# What a DUF3599 Family Protein Asks of a Nanobody

The target is a DUF3599 family protein, and the sequence shown may be one domain of it: MSFQLPPIPEAILNTEVTITSNSGCDDFGNLLPDAINKSMFRYEFEKLVNKTQEGLNIRYIVNLFCNKLNFVVSEGDNVSFVIPDYCLIKGVVQSVSFPPNPDGSIHHFEIVVGEVTEHEL

The starting binder is a nanobody, numbered sequentially along the chain shown: QVQLQESGGGLVQAGGSLKLSCTASGLTFRLQITGWFRQIARKKREFVASIGYDGDDTNYLDSVKGRFIISRDDAKNTLYLQMNSLKPEDTAVYYCAALTRGGSLDNERNYGYWGQGTQVTVSS

Nothing here was measured at the bench: the structures and the binding outcomes alike are computed predictions.

## Across the three binding loops

The first variant carried three substitutions: L to Y at position 31 in CDR1, D to Q at position 54 in CDR2, and G to S at position 103 in CDR3. Their combined effect on binding, judged against the starting design, was predicted to be an improvement.

At position 31, the binder's leucine had lain against the target's F98 and I106, and the tyrosine kept both neighbors. At position 54, the aspartate had formed a salt bridge with the target's K68. The glutamine instead hydrogen-bonded to the backbone of N67 and lay against I106 and F109, while the binder's own D56 took over the salt bridge with K68. At position 103, the glycine had made little contact, whereas the serine hydrogen-bonded to N37 and touched F71. The new polar contacts, with the charge pairing retained, may have helped, but the three substitutions were never separated. All three were carried forward into the baseline.

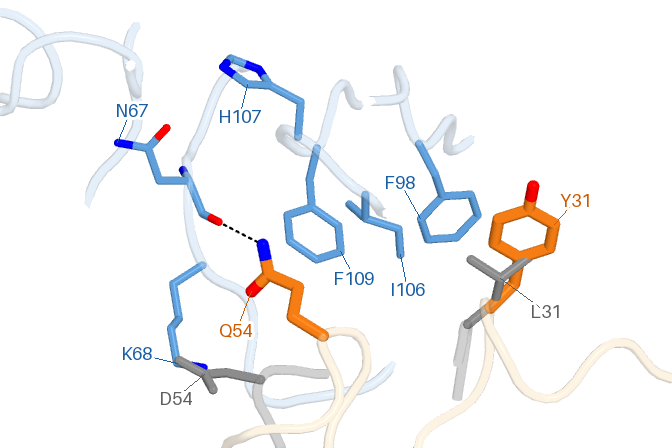
L31Y and D54Q, with old side chains in gray, new ones in orange, and the target's N67, K68, F98, I106, H107 and F109 in blue. The close-ups each come from a single predicted structure, whose polar contacts are dashed; the text counts only contacts that most of the models share.

## Along CDR3

Next came N to G at position 110, late in CDR3. Bearing this substitution, the binder was predicted to bind the target more strongly.

The asparagine had hydrogen-bonded to the target's D34, and the glycine made no lasting contact of its own. Elsewhere, S103 lost its bond to N37, but the backbone of T100 now bonded to S74, and the backbone of G102 bonded to S21 and N37. Those backbone bonds may have more than repaid the lost side-chain contact. N110G joined the baseline.

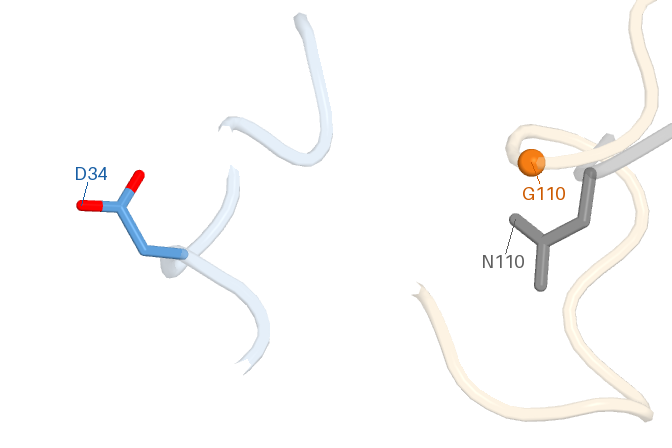
N110G, shown with the target's D34.

The following variant changed R to G at position 101, in the middle of CDR3. With it, the target was predicted to be bound worse than by the baseline.

The arginine side chain had hydrogen-bonded to the backbone of the target's N22. Glycine has no side chain to do that, and it was left with only slight contact with V72. The neighboring G102 also lost its backbone bond to S21. The missing polar contact probably explains at least part of the decline. The baseline kept R101.

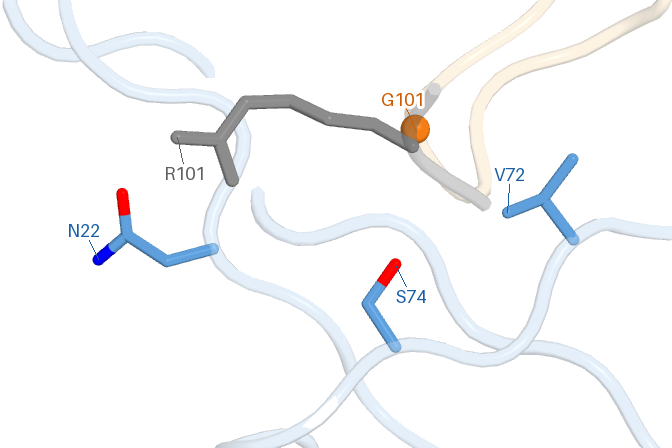
R101G, shown with the target's N22, V72 and S74.

One residue further along, G became L at position 102. The G102L form of the binder was predicted to grip the target much less tightly.

In the baseline, the backbone of G102 hydrogen-bonded to the target's S21 and N37. The leucine variant gave no reliable bound structure, so its new contacts can't be read. The likeliest reason is size: leucine brings a bulky side chain to a place where there had been none. G102 stayed.

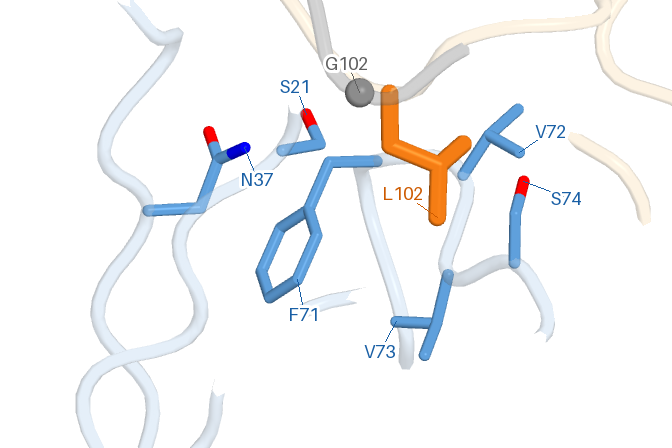
G102L, laid onto the earlier design's pose, with the target's S21, N37, F71, V72, V73 and S74.

## At the edge of CDR2

In CDR2, D was replaced by S at position 57. Following this substitution, predicted binding to the target was essentially unaltered.

The aspartate had made only marginal contact with the target's N70, while the serine formed a hydrogen bond to it. On paper that is a gain, yet the prediction barely moved, and the contacts don't say why. D57 remained in the baseline.

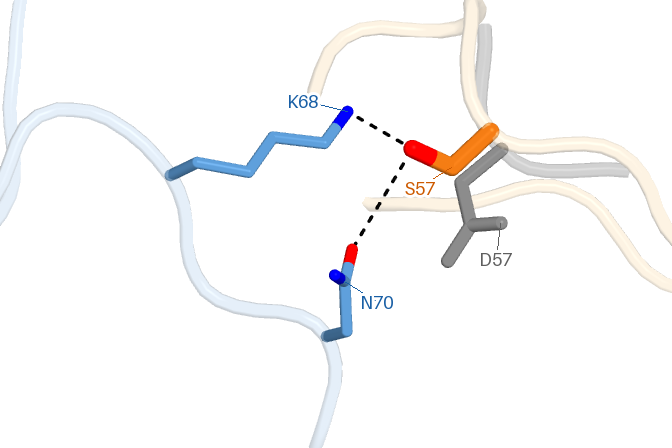
D57S, shown with the target's K68 and N70.

## Where CDR3 meets V72

Back in CDR3, L became F at position 99. The effect on binding, judged against the baseline, was predicted to be a large reduction.

The leucine had rested against the target's V72, a contact between two greasy side chains. Phenylalanine is greasy too, so loss of hydrophobic character can't be the explanation. It is larger, though, and may have been too big for the space. No trustworthy pose came out to test that idea. L99 was retained.

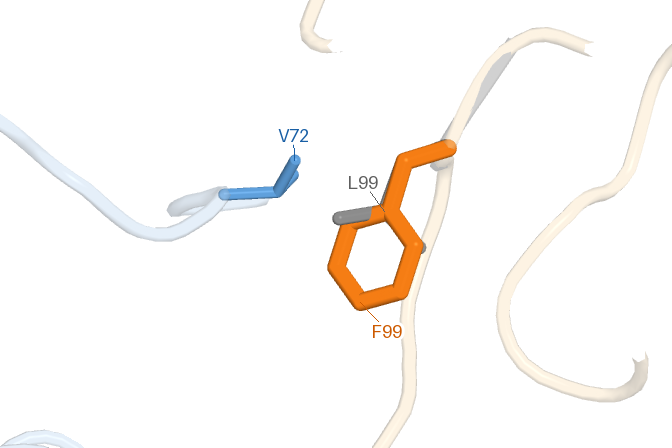
L99F, shown with the target's V72.

## CDR1 against F98 and I106

The next variant returned to position 31 in CDR1, now a tyrosine, and made it I. Bearing the Y31I substitution, the binder was predicted to bind the target less strongly.

Tyrosine and isoleucine both lay against the target's F98 and I106, so the list of neighbors didn't change. What did disappear was a salt bridge elsewhere, between the binder's R109 and the target's D27. Isoleucine also lacks an aromatic ring, which may have made it a poorer partner for F98. Y31 stayed in the baseline.

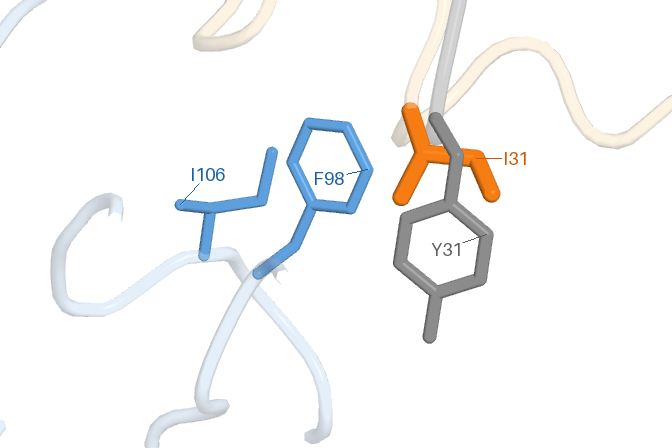
Y31I, shown with the target's F98 and I106.

Then three substitutions went in together: Y to N at position 31 and I to L at position 33, both in CDR1, and Q to S at position 54 in CDR2. With all three, the target was predicted to be bound far worse than by the baseline.

Y31 had sat against F98 and I106, I33 against F71 and V72, and Q54 had bonded to the backbone of N67 while touching F109. The modelled complex was too uncertain to show what replaced those contacts. Asparagine is a polar residue in a greasy spot, which may have contributed, but the variant can't divide the blame. None of the three was kept.

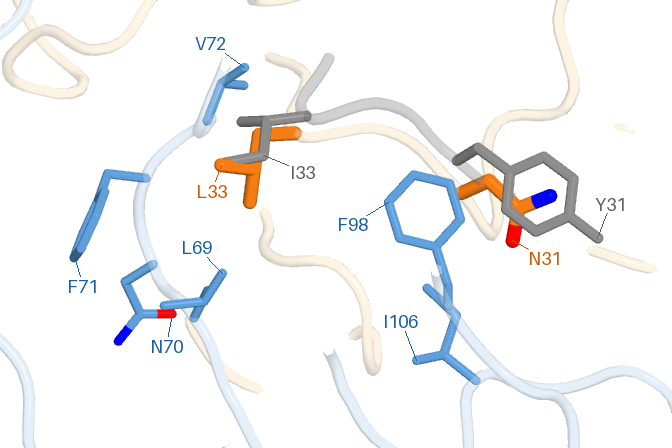
Y31N and I33L, shown with the target's L69, N70, F71, V72, F98 and I106.

## CDR1 and CDR2 together

Another triple variant combined Y to I at position 31 in CDR1 with Y to V at position 53 and D to H at position 57, both in CDR2. This form of the binder was predicted to grip the target far less tightly.

Y53 had been in contact with the target's L69, F98 and F109, and D57 had hardly met N70. No dependable pose showed what valine or histidine did instead. Y31I alone had been predicted to cost less than this, so the rest of the drop came from the other two changes or from the combination. Valine offers less surface than tyrosine, a possible factor. The baseline was unchanged.

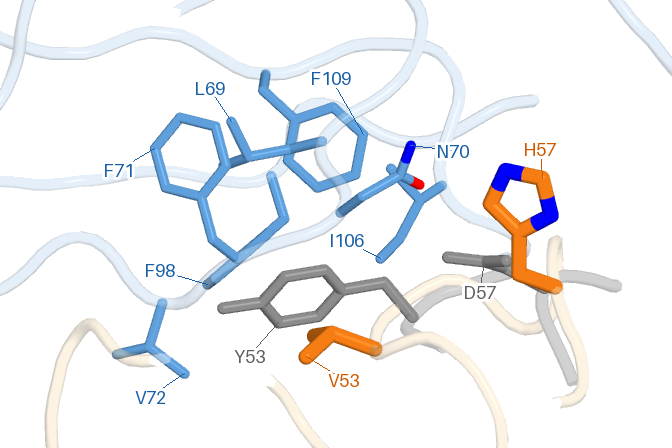
Y53V and D57H, laid onto the earlier design's pose, with the target's L69, N70, F71, V72, F98, I106 and F109.

## The glycine in mid-CDR3

Position 102 came up again, this time as G to I. Following G102I, predicted binding to the target was sharply reduced.

The glycine's backbone bonds to S21 and N37 were again what stood to be lost, and again the model settled on no clear arrangement. Isoleucine, like leucine, adds bulk where glycine has none. The baseline kept its glycine.

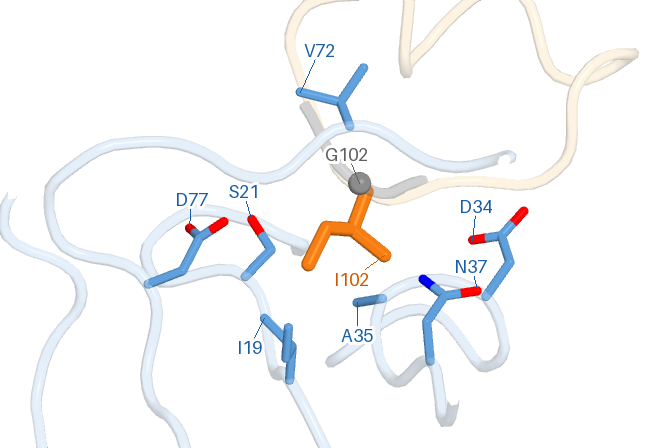
G102I, shown with the target's I19, S21, D34, A35, N37, V72 and D77.

The same position was then changed from G to D. The effect of G102D, judged against the baseline, was predicted to be a large reduction.

Aspartate is polar and charged, unlike leucine and isoleucine, yet the bound structure was just as unclear. The simplest inference is that this spot has little room for a side chain of any kind. G102 stayed once more.

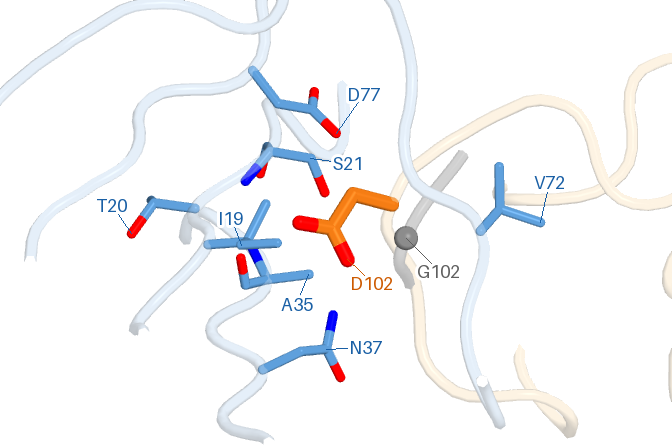
G102D, laid onto the earlier design's pose, with the target's I19, T20, S21, A35, N37, V72 and D77.

## CDR2 and CDR3 together

The next variant joined Y to N at position 53 and Q to Y at position 54, both in CDR2, with G to E at position 102 in CDR3. Bearing all three, the binder was predicted to bind the target far less strongly.

At stake were Y53's contacts with L69, F98 and F109, Q54's bond to the backbone of N67, and the backbone bonds of G102. The model offered no firm view of their replacements. Glutamate at 102 fits the pattern of side chains failing there, but the two CDR2 changes were not tested apart from it. All three were dropped.

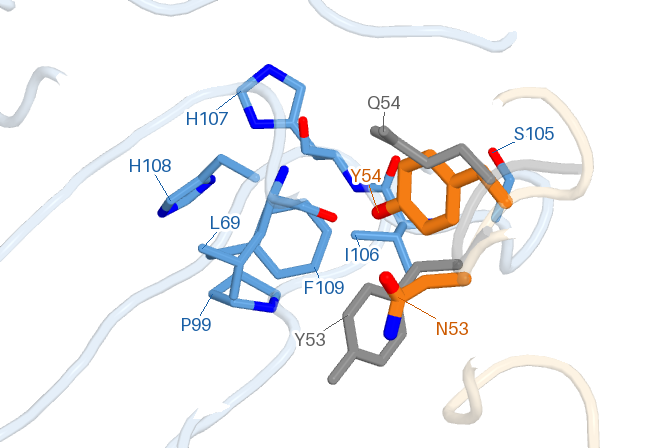
Y53N and Q54Y, laid onto the earlier design's pose, with the target's L69, P99, S105, I106, H107, H108 and F109.

A further triple combined D to E at position 57 in CDR2 with L to P at position 99 and L to F at position 105, both in CDR3. With these, the target was predicted to be bound far worse than by the baseline.

D57 and L105 had each only grazed the target's N70, while L99 had the fuller contact, with V72. Proline at 99 is therefore a natural suspect, but only a suspect, since the pose was unreliable and the changes came together. The baseline stood.

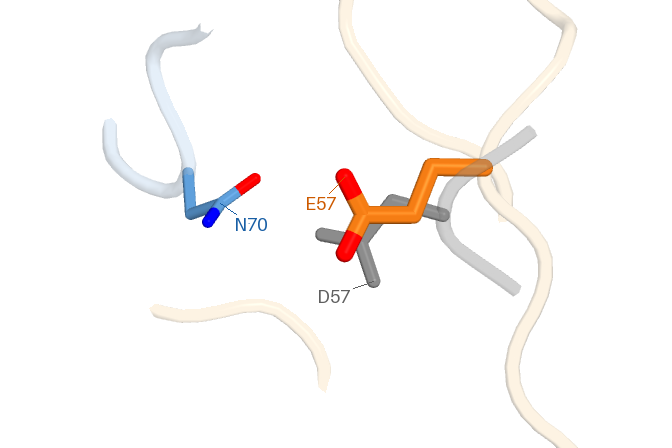
D57E, shown with the target's N70.

Three CDR3 substitutions followed as a set: L to F at position 99, R to G at position 101, and L to E at position 105. This form was predicted to grip the target far less tightly.

L99F alone had already been predicted to cause a large loss, and R101G alone a smaller one, so the result is in keeping with both. What glutamate at 105 added can't be told. The set was not carried forward.

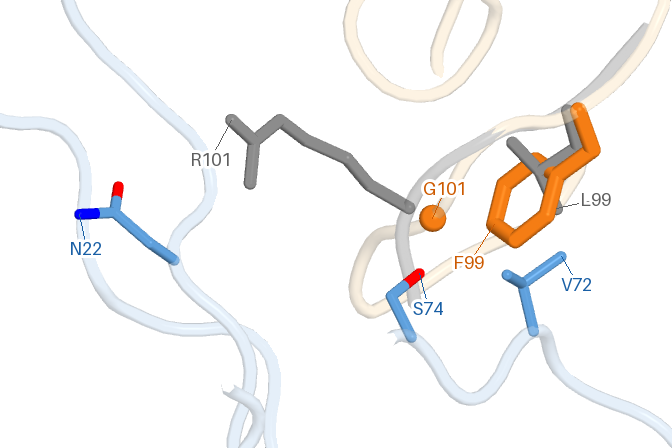
L99F and R101G, laid onto the earlier design's pose, with the target's N22, V72 and S74.

Position 99 was also changed from L to W. Following L99W, predicted binding to the target was greatly reduced.

Tryptophan is larger still than phenylalanine, and here too the model found no convincing pose against V72. Excess size remains the plausible reason. L99 was kept.

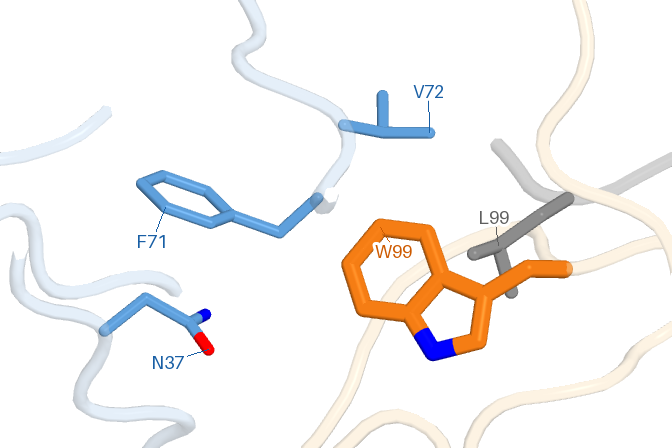
L99W, shown with the target's N37, F71 and V72.

## The design that emerged

The best design carried L31Y, D54Q, G103S and N110G, and was predicted to bind far better than the starting nanobody, with moderate confidence in its interface: QVQLQESGGGLVQAGGSLKLSCTASGLTFRYQITGWFRQIARKKREFVASIGYQGDDTNYLDSVKGRFIISRDDAKNTLYLQMNSLKPEDTAVYYCAALTRGSSLDNERGYGYWGQGTQVTVSS

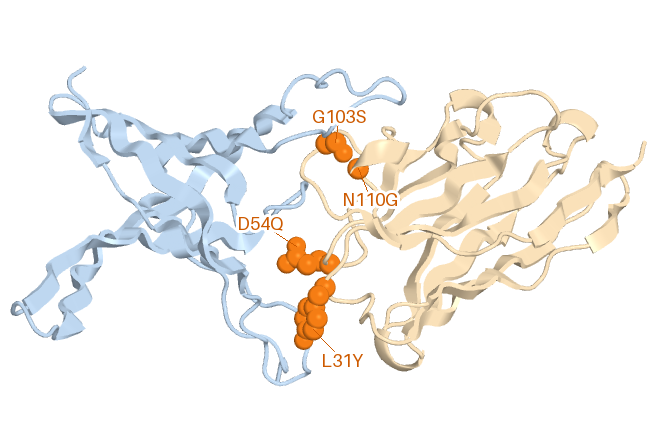
The whole final complex, with the target in pale blue, the binder in pale orange, and the side chains that differ from the start as orange spheres.

## What this target wants from a binder

The predictions favor a glycine at 102 above all. Leucine, isoleucine and aspartate each failed there alone, and glutamate failed in company. Next door, they favor a leucine at 99 against V72: phenylalanine and tryptophan were both heavily penalized, while proline was tried only alongside other changes. At 101, they favor an arginine that can reach the backbone of N22.

In CDR1, tyrosine at 31 suits the greasy patch of F98 and I106 better than isoleucine does. Its advantage over leucine is less certain, because that change arrived with two others. Keeping I33 and Y53 is prudent, though neither was tested alone.

In CDR2, glutamine at 54 and an acidic D56 facing K68 belong to the favored interface, again without isolated tests. Position 57 looks tolerant of serine. Glycine at 110 was favored on its own, a reminder that giving up one visible hydrogen bond need not weaken predicted binding. What to avoid, then, is bulk at 99, any side chain at 102, and the loss of the arginine at 101.